A greasy patch on a protein poses an awkward chemical problem. Nonpolar side chains offer plenty of surface to bury but few directional bonds to hold a partner in register, and any polar group caught between them pays for the water it loses. The site here, on a phosphohexomutase from Flavobacteriaceae, is largely of this kind: strands rich in nonpolar residues, bordered by loops, helical turns and scattered charges. The binder is a 116-residue nanobody.

The target: MLQRGKERELHNDQALDAIDFTYHSEFKTSYETKANTANKLVHSPYFKTNFIKVENELEKDYSNLDSFVIYMCVSGSLEISHADDTYALNTGETILLPATVNAVKITASQADLLEIYL

The starting nanobody: EVQLVESGGGLVQAGGSLGLSCSASGLTGIILVSGWYRQAPGKQREFVARIITGVLESYADTVKGRFTISRDNAKNTVYLQMNSLKPEDTAVYYCSSLVLLSGQYWGQGTLVTVSS

Backbone model:
């Protein structure tokens, strides 16, 4: 079952350093042109953060990922379906997909989502 | 607990500039999204700008080209530089942070008044 992630502290001291180190303020963002695609924002030795514009329906396959996945809703609202359960994720909310979750379906009319994994 | 404190608000003439800052304290995780919203009297709070991971910036159409969001990760501080201010920009400005695994937090707001 998915977990609503809240007030769990990650061991993220080195992750904060990695964020500082990958900051690129001048680039035009080509990843804003593709809906339903994981657009790379921060990919460091410690964690990966992707930005996804969800439009209508998106399926994610995590069967080859040996990590949990964190979703954070930046704008809009979306639903996450896993194992016949559906979870709403509204702006400002976070949900954690345990590493045992192999696939999810995401539906939204239009929502912006962060996808974070190790 | 997590607290966001805005500063830099005040009275400024139309056409002028003003810089806002928002400092975060009591963090239990990484701030992944920082943003600015504003609320004029009698109106709903509206989005102004956001910055995701210090890289991806988004702006409301009404402020594009005039406002710039930036962030100093070492200080956990987000800034909003407001140029070419108009009376329509008069509002209480709120900062917001979306913190990894912790959720969204809001500041108390800082008043910006743009006189004609």
């Amino acid at each position: 079952m998915l977990q609503r992630g809240k007030e769990r502290e990650l061991h993220n001291d080195q992750a904060l350093d990695a964020i500082d180190f990958t900051y690129h303020s001048e680039f035009k963002t080509s990843y804003e042109t593709k809906a339903n695609t994981a657009n790379k924002l921060v990919h460091s030795p410690y964690f990966k953060t992707n930005f996804i514009k969800v439009e209508n329906e998106l399926e994610k396959d995590y069967s080859n990922l040996d990590s949990f996945v964190i979703y954070m809703c930046v704008s809009g609202s979306l639903e996450i379906s896993h194992a016949d359960d559906t979870y709403a994720l509204n702006t400002g909310e976070t949900i954690l997909l345990p590493a045992t979750v192999n696939a999810v379906k995401i539906t939204a009319s239009q929502a912006d989502l962060l996808e974070i994994y190790l | 607990e997590v607290q966001l404190v805005e500063s830099g608000g005040g009275l400024v003439q139309a056409g002028g500039s003003l810089g806002l800052s928002c400092s975060a304290s009591g963090l239990t995780g990484i701030i992944l999204v920082s943003g600015w919203y504003r609320q004029a009297p009698g109106k709903q709070r509206e989005f102004v700008a956001r910055i995701i991971t210090g890289v991806l910036e988004s702006y409301a159409d009404t402020v594009k080209g005039r406002f710039t969001i930036s962030r100093d990760n070492a200080k956990n501080t987000v800034y909003l530089q407001m140029n070419s201010l108009k009376p329509e920009d008069t509002a209480v400005y709120y900062c917001s942070s979306l913190v990894l695994l912790s959720g969204q937090y809001w500041g108390q707001g800082t008043l910006v008044t743009v006189s004609s």

Every structure and effect described here is computed, from a model's judgment of the interface, and none is measured. Residues are numbered sequentially along each chain, not by an antibody scheme. At each step a script changes the parent, meaning the best design so far, and the result is compared with that parent.

What does L101→H do in CDR3, where the leucine rests against the target's I70? It is predicted to weaken binding sharply, and the model no longer finds a convincing placement for the nanobody. Histidine is much more polar than leucine and probably makes a poor partner for an isoleucine. The starting design remains the parent.

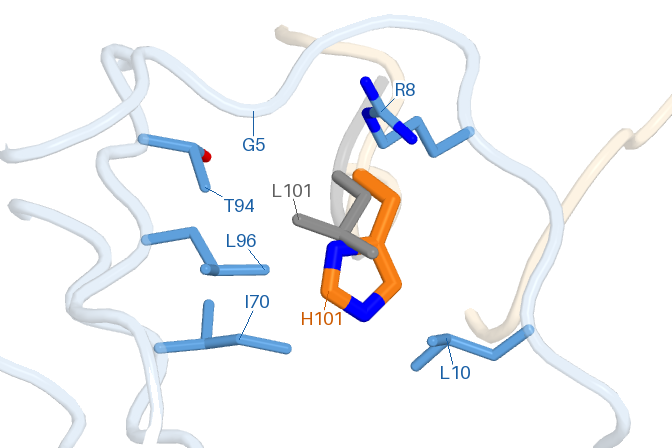
L101→H on the parent's pose near target I70, T94 and L96, with the old side chain gray, the new one orange and target residues blue. Dashes in these pictures mark polar contacts in a single prediction; the text goes by what most predictions agree on, which may be fewer bonds.

How about I51→F, at a CDR2 position with no consistent target contact? Predicted binding falls steeply, with no reliable pose. Lost contacts cannot explain this. The side chain may help support the loop from within, a job a bulky ring could do badly.

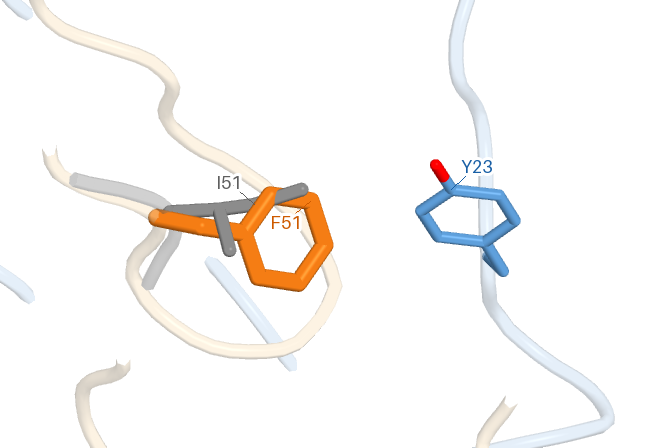
I51→F on the parent's pose, with target Y23.

What happens with R50→K and I51→L together, given that this CDR2 arginine lies against the target's V74 and its neighbor makes no steady contact? The pair is predicted to weaken binding greatly, leaving the pose uncertain. Charge and greasiness are preserved, so side-chain shape may matter, though neither change can be blamed alone.

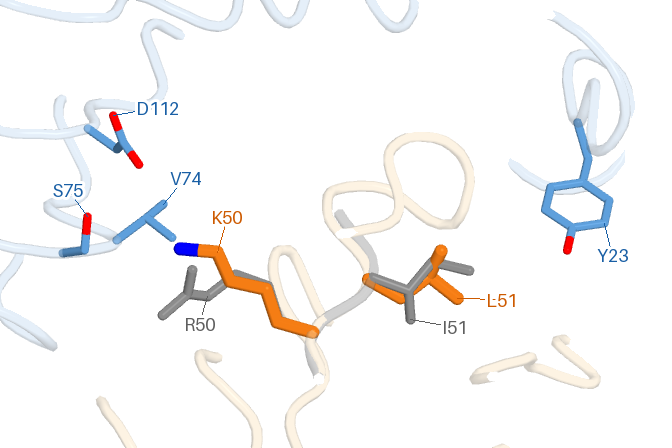
R50→K and I51→L on the parent's pose, with target Y23, V74 and D112.

Where do L56→R and L98→Y lead? L56 in CDR2 sits on the target's Y31 and F51, and L98 in CDR3 covers its M72 and G92. The result is a large predicted loss of binding and no trustworthy pose. A charge enters one nonpolar contact and a broad ring another, and either could be responsible.

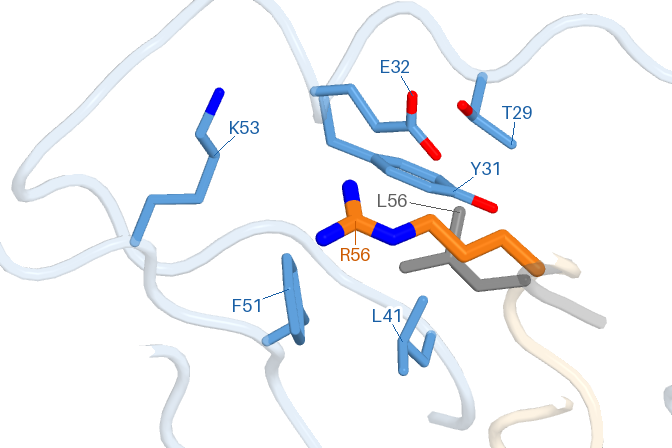
L56→R on the parent's pose, with target Y31, L41, F51 and K53.

And L56→V alone, at that same contact with the target's Y31 and F51? This too is predicted to weaken binding severely, and the nanobody has no clear position. Valine is nonpolar, but it is shorter and branches next to the backbone. The aromatic rings seem to call for leucine's reach and shape as well as its greasiness.

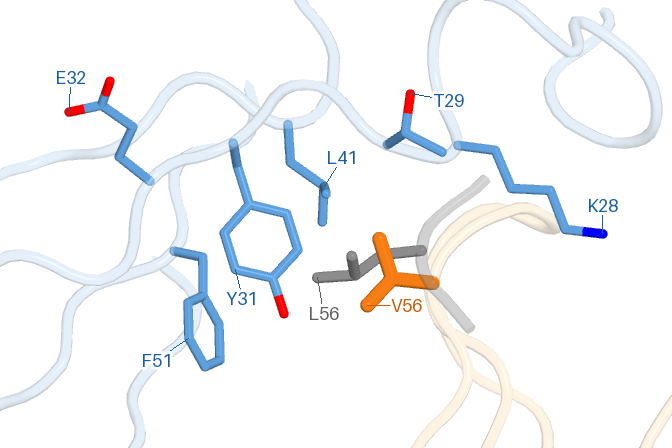
L56→V, with target Y31, L41 and F51.

What comes of I52→T, where the CDR2 isoleucine nestles among the target's L41, F51 and L114? Modelled binding becomes far weaker, and the docking is unresolved. Threonine keeps the branch but loses carbon and brings a hydroxyl, which this oily cluster probably cannot satisfy.

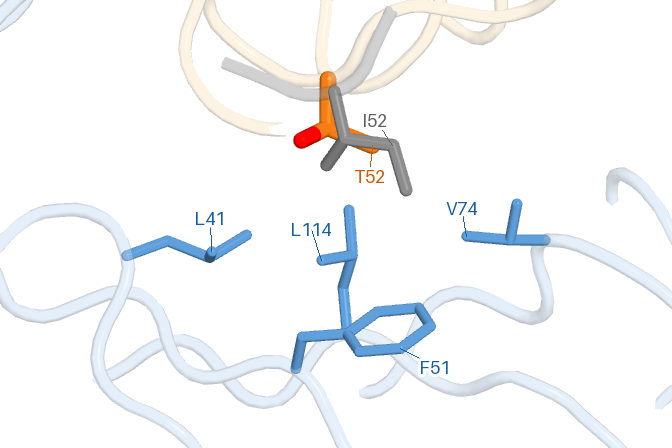
I52→T on the parent's pose, with target L41, F51, V74 and L114.

How does I30→R fare in CDR1, where the isoleucine leans on the target's L16 and I19? Predicted binding is essentially unchanged. The pose shifts, and the arginine lies along the target's D20 and F21. The binder's V55 picks up target Y31 and its L100 picks up L16, while its L32 loses I116. The trades appear to cancel, and the starting design is still the parent.

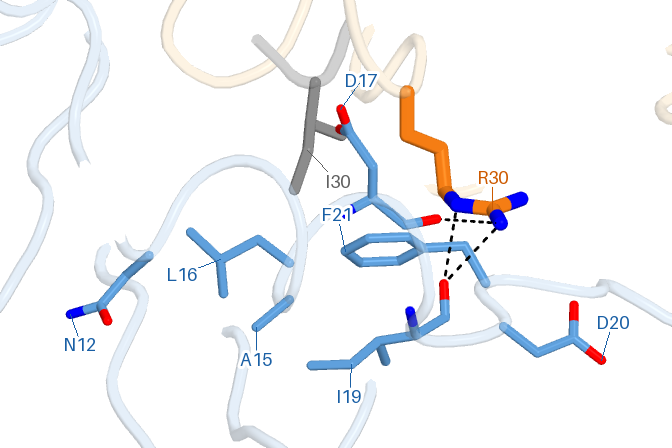
I30→R, with target L16, I19, D20 and F21.

What follows from V55→A with L56→T in CDR2? The valine only grazes the target's H24 and L41, while the leucine lies on its Y31 and F51. Together the changes are predicted to weaken binding heavily, and no dependable pose emerges. Shortening L56 was already costly by itself, so the threonine is a plausible cause, but the alanine may contribute.

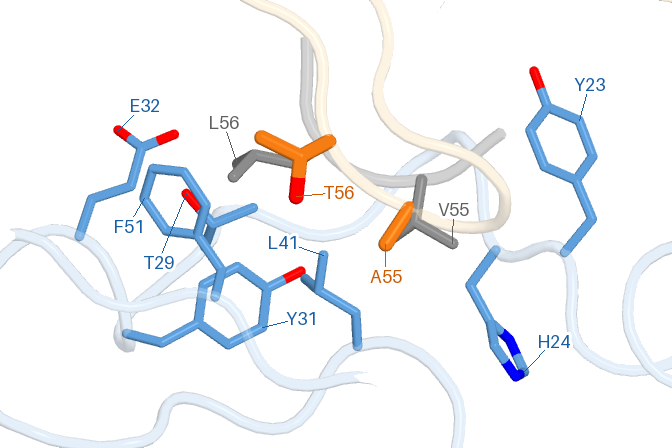
V55→A and L56→T on the parent's pose, with target H24, Y31, L41 and F51.

What about I30→L with I52→F, replacing the residues that meet the target's L16 and I19 and its L41, F51 and L114, respectively? Computed binding drops a long way, and the pose is again in doubt. Since position 30 accepted arginine, crowding by the ring at 52 is the likelier explanation, although this step does not isolate it.

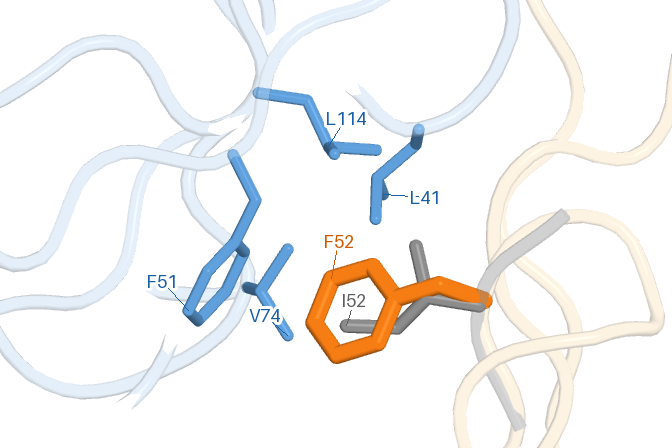
I52→F on the parent's pose, with target L41, F51, V74 and L114.

How does L56→K play against the target's Y31 and F51, the leucine's partners? It is predicted to weaken binding drastically, with no settled placement. Lysine has length, but it is unbranched and ends in a charge. Taken with the valine result, this suggests a spot that needs both the right shape and a nonpolar tip.

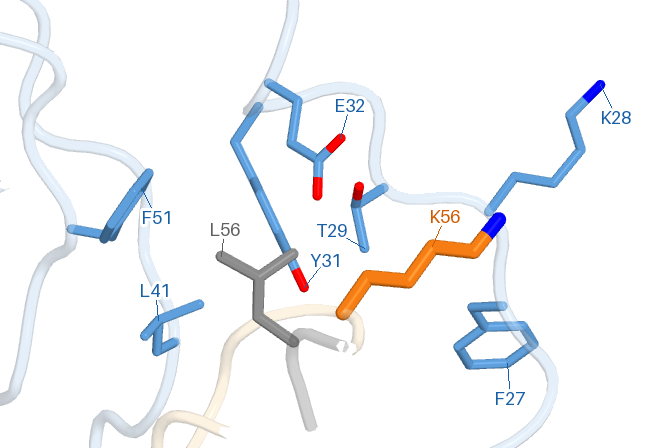
L56→K on the parent's pose, with target Y31, L41 and F51.

What does S58→E bring to a CDR2 position where serine has no lasting target contact? It is predicted to strengthen binding, and this design becomes the parent. The glutamate forms a salt bridge with the target's K53, and the pose shifts. The binder's R50 leaves target V74 for a salt bridge with D112, though it also approaches the like charge of K53. The binder's T53 moves from target V42 to L114, and its L32 lets go of I116. Complementary charges beside the greasy patch probably help hold it in register.

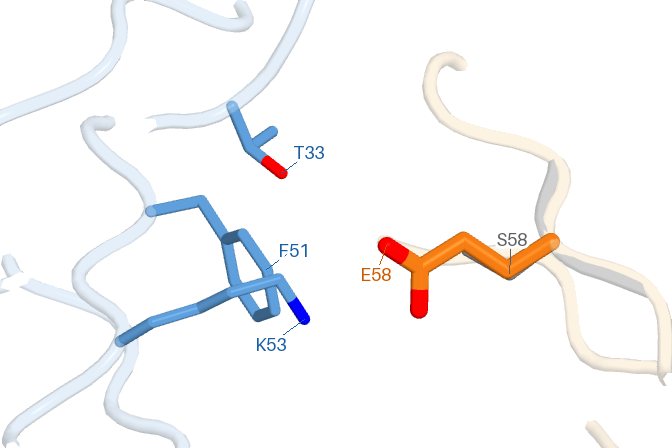
S58→E, with the old binder laid onto the new pose and target T33, F51 and K53.

What is the effect of I30→G, now that the isoleucine rests on the target's F21? Predicted binding weakens, and the change is dropped. Glycine makes no steady contact, and CDR3 loosens too: L98 loses target T91, L100 loses M72, and L101 loses a backbone hydrogen bond to T94. Position 30 seems to benefit from a side chain long enough to lean on the target, as isoleucine and arginine both are.

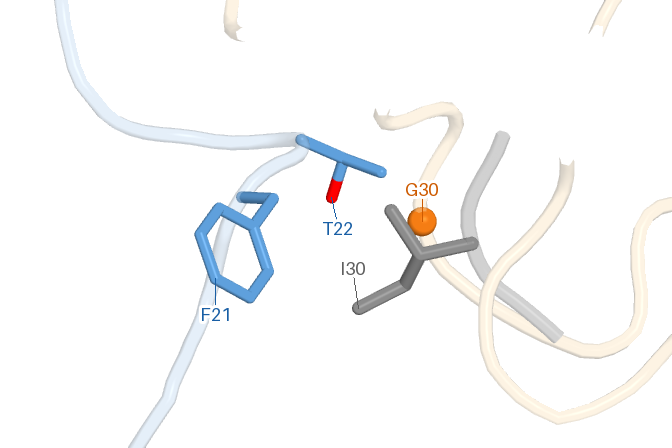
I30→G, with target F21 and T22.

How do V55→M and L56→V behave in this pose, where V55 touches the target's Y23, L41 and V42, and L56 its L41 and F51? The model predicts much weaker binding and cannot place the nanobody with confidence. This echoes the earlier valine at 56. Methionine does not rescue it, and its own effect remains unknown.

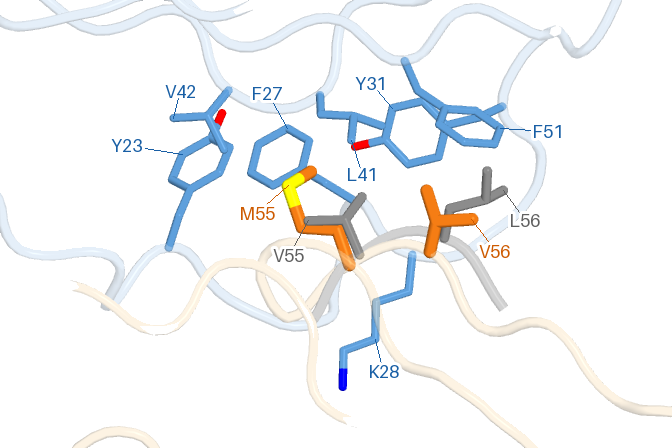
V55→M and L56→V, with target Y23, L41, V42 and F51.

What of E57→L, at a CDR2 glutamate that forms a salt bridge with the target's K28? The change is predicted to weaken binding. The leucine lies against target F27, and its backbone hydrogen-bonds to the backbone of target K28 and S30. The binder's I30, R50 and T53 gain packing, and R50 escapes the nearby charge of target K53. But the salt bridge is gone, along with L98's contact with target T91 and L101's hydrogen bond to T94, and these losses apparently count for more.

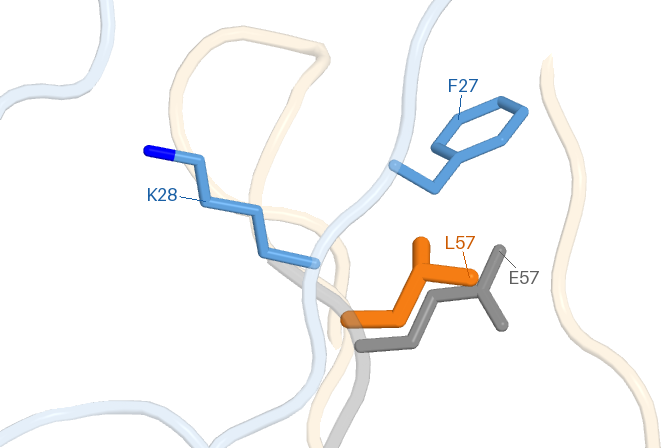
E57→L, with target F27 and K28.

Where does L101→Y take the design? In the current parent, the leucine touches the target's G5 and T94, with a backbone hydrogen bond to T94. Binding is predicted to strengthen, making this the new parent. Tyrosine keeps those interactions and extends to the target's R4 and L16, while the binder's L100 loses M72. A large, mostly nonpolar ring probably covers this surface better than leucine. The smaller, more polar histidine did poorly here, albeit in an earlier parent.

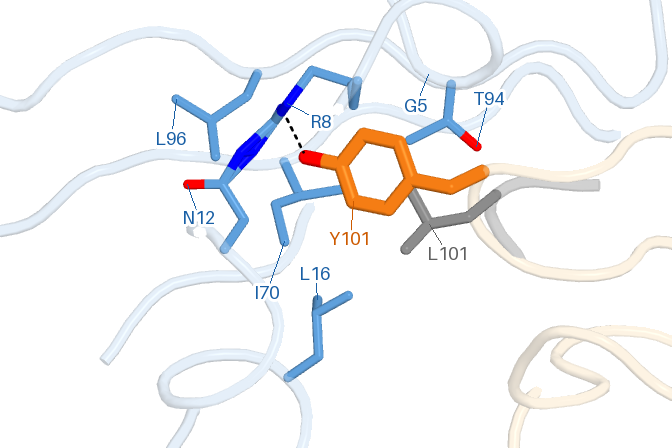
L101→Y, with target G5, N12, L16, I70 and T94.

What happens when L32→M joins Y101→F? L32 in CDR1 lies on the target's F21, M72 and L114, and Y101 spans its R4, G5, L16 and T94. The pair is predicted to strengthen binding, and both changes carry forward. Methionine keeps the leucine's partners. Phenylalanine retains target G5, T94 and the hydrogen bond, and exchanges R4 and L16 for N12, I70 and L96. Shedding the hydroxyl may let the ring settle on greasier ground, but the flexible methionine could also fit better, so the credit cannot be divided.

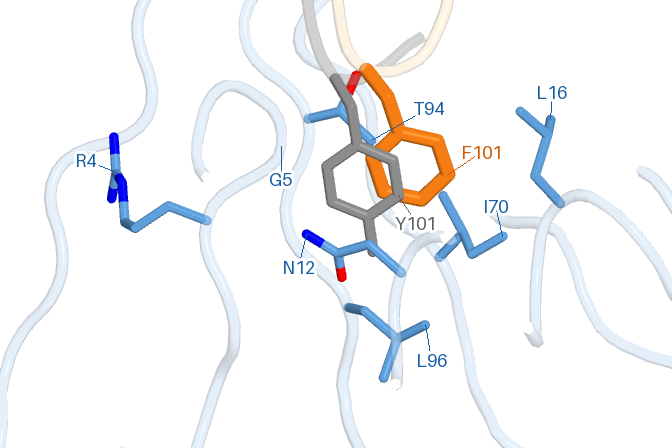
Y101→F, with target G5, N12, I70, T94 and L96.

What does G103→R do at a CDR3 position that just brushes the target's G92? It makes no real difference to predicted binding, and the parent stays. Arginine likewise only skims G92, though the binder's L100 gains contact with target F21 and M72. The new side chain probably points mostly into solvent.

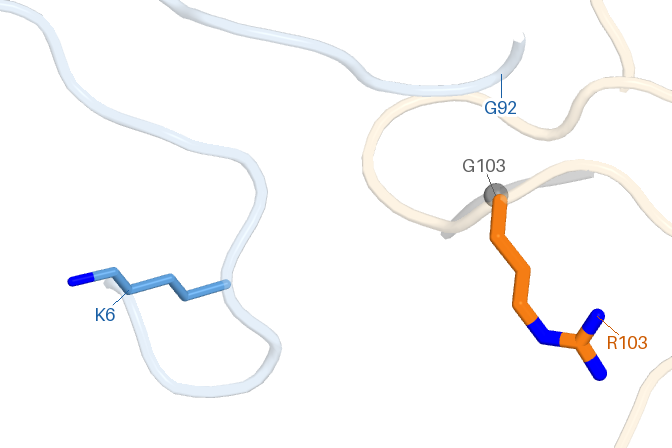
G103→R, with target K6 and G92.

And L98→W, where the leucine covers the target's M72, V74, T91 and G92? It is predicted to weaken binding substantially. Tryptophan keeps these partners except T91 and adds a hydrogen bond to the backbone of target C73. The binder's R50 and T53 gain packing on target V74 and T49, respectively, but F101 loses its backbone hydrogen bond to T94. The bulky ring may push CDR3 out of its seat, a cost the new contacts do not repay.

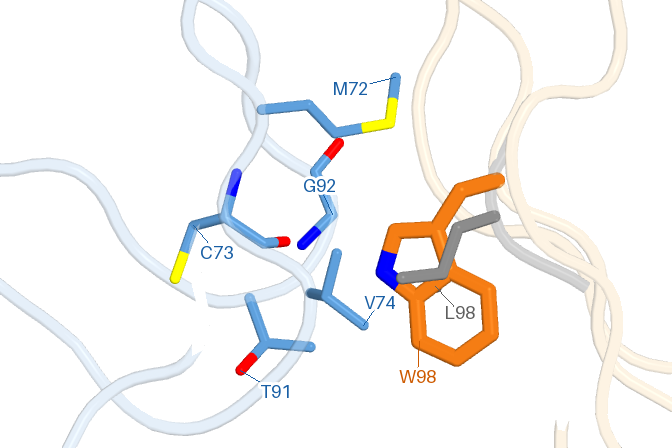
L98→W, with target M72, C73, V74, T91 and G92.

The best design overall is therefore the one carrying L32→M, S58→E and L101→F. It has a confidently modelled interface and is predicted to bind far more strongly than the starting nanobody.

Its sequence: EVQLVESGGGLVQAGGSLGLSCSASGLTGIIMVSGWYRQAPGKQREFVARIITGVLEEYADTVKGRFTISRDNAKNTVYLQMNSLKPEDTAVYYCSSLVLFSGQYWGQGTLVTVSS

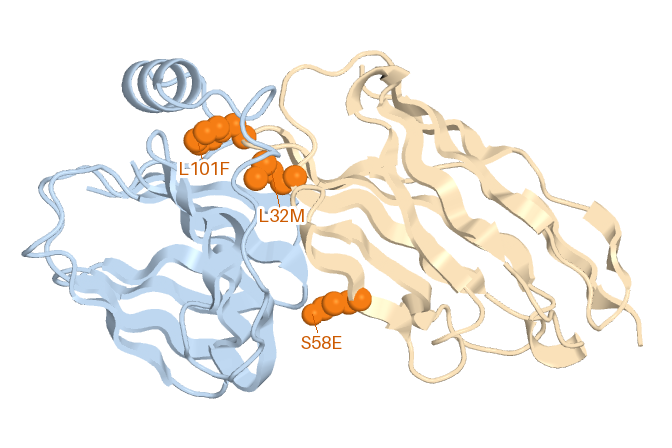
The final complex, with the target pale blue, the binder pale orange and side chains that differ from the start as orange spheres.

For this target, the predictions favor a closely fitted nonpolar center. In CDR2, that means isoleucine at 52 against the target's F51 and L114, and leucine at 56 against its L41 and F51. In CDR3, it means leucine at 98 over the target's M72, V74 and G92, and a large hydrophobic ring at 101, where phenylalanine reaches I70 and L96 while the backbone bonds to T94. CDR1 adds methionine at 32 against the target's F21, M72 and L114, and a substantial side chain at 30 beside F21.

Around that center, the predictions favor matched charges: the binder's E58 opposite target K53, and its R50 opposite D112. Glutamate is also preferred to leucine at 57, although its salt bridge to target K28 is not evident in the final model. They count against shorter or charged residues at 56, threonine at 52, histidine at 101, glycine at 30, and added bulk at 51 or 98. The computed CDR3 hydrogen bond to target T94 looks worth protecting, since designs that lost it were predicted to bind more weakly even when they gained contacts elsewhere.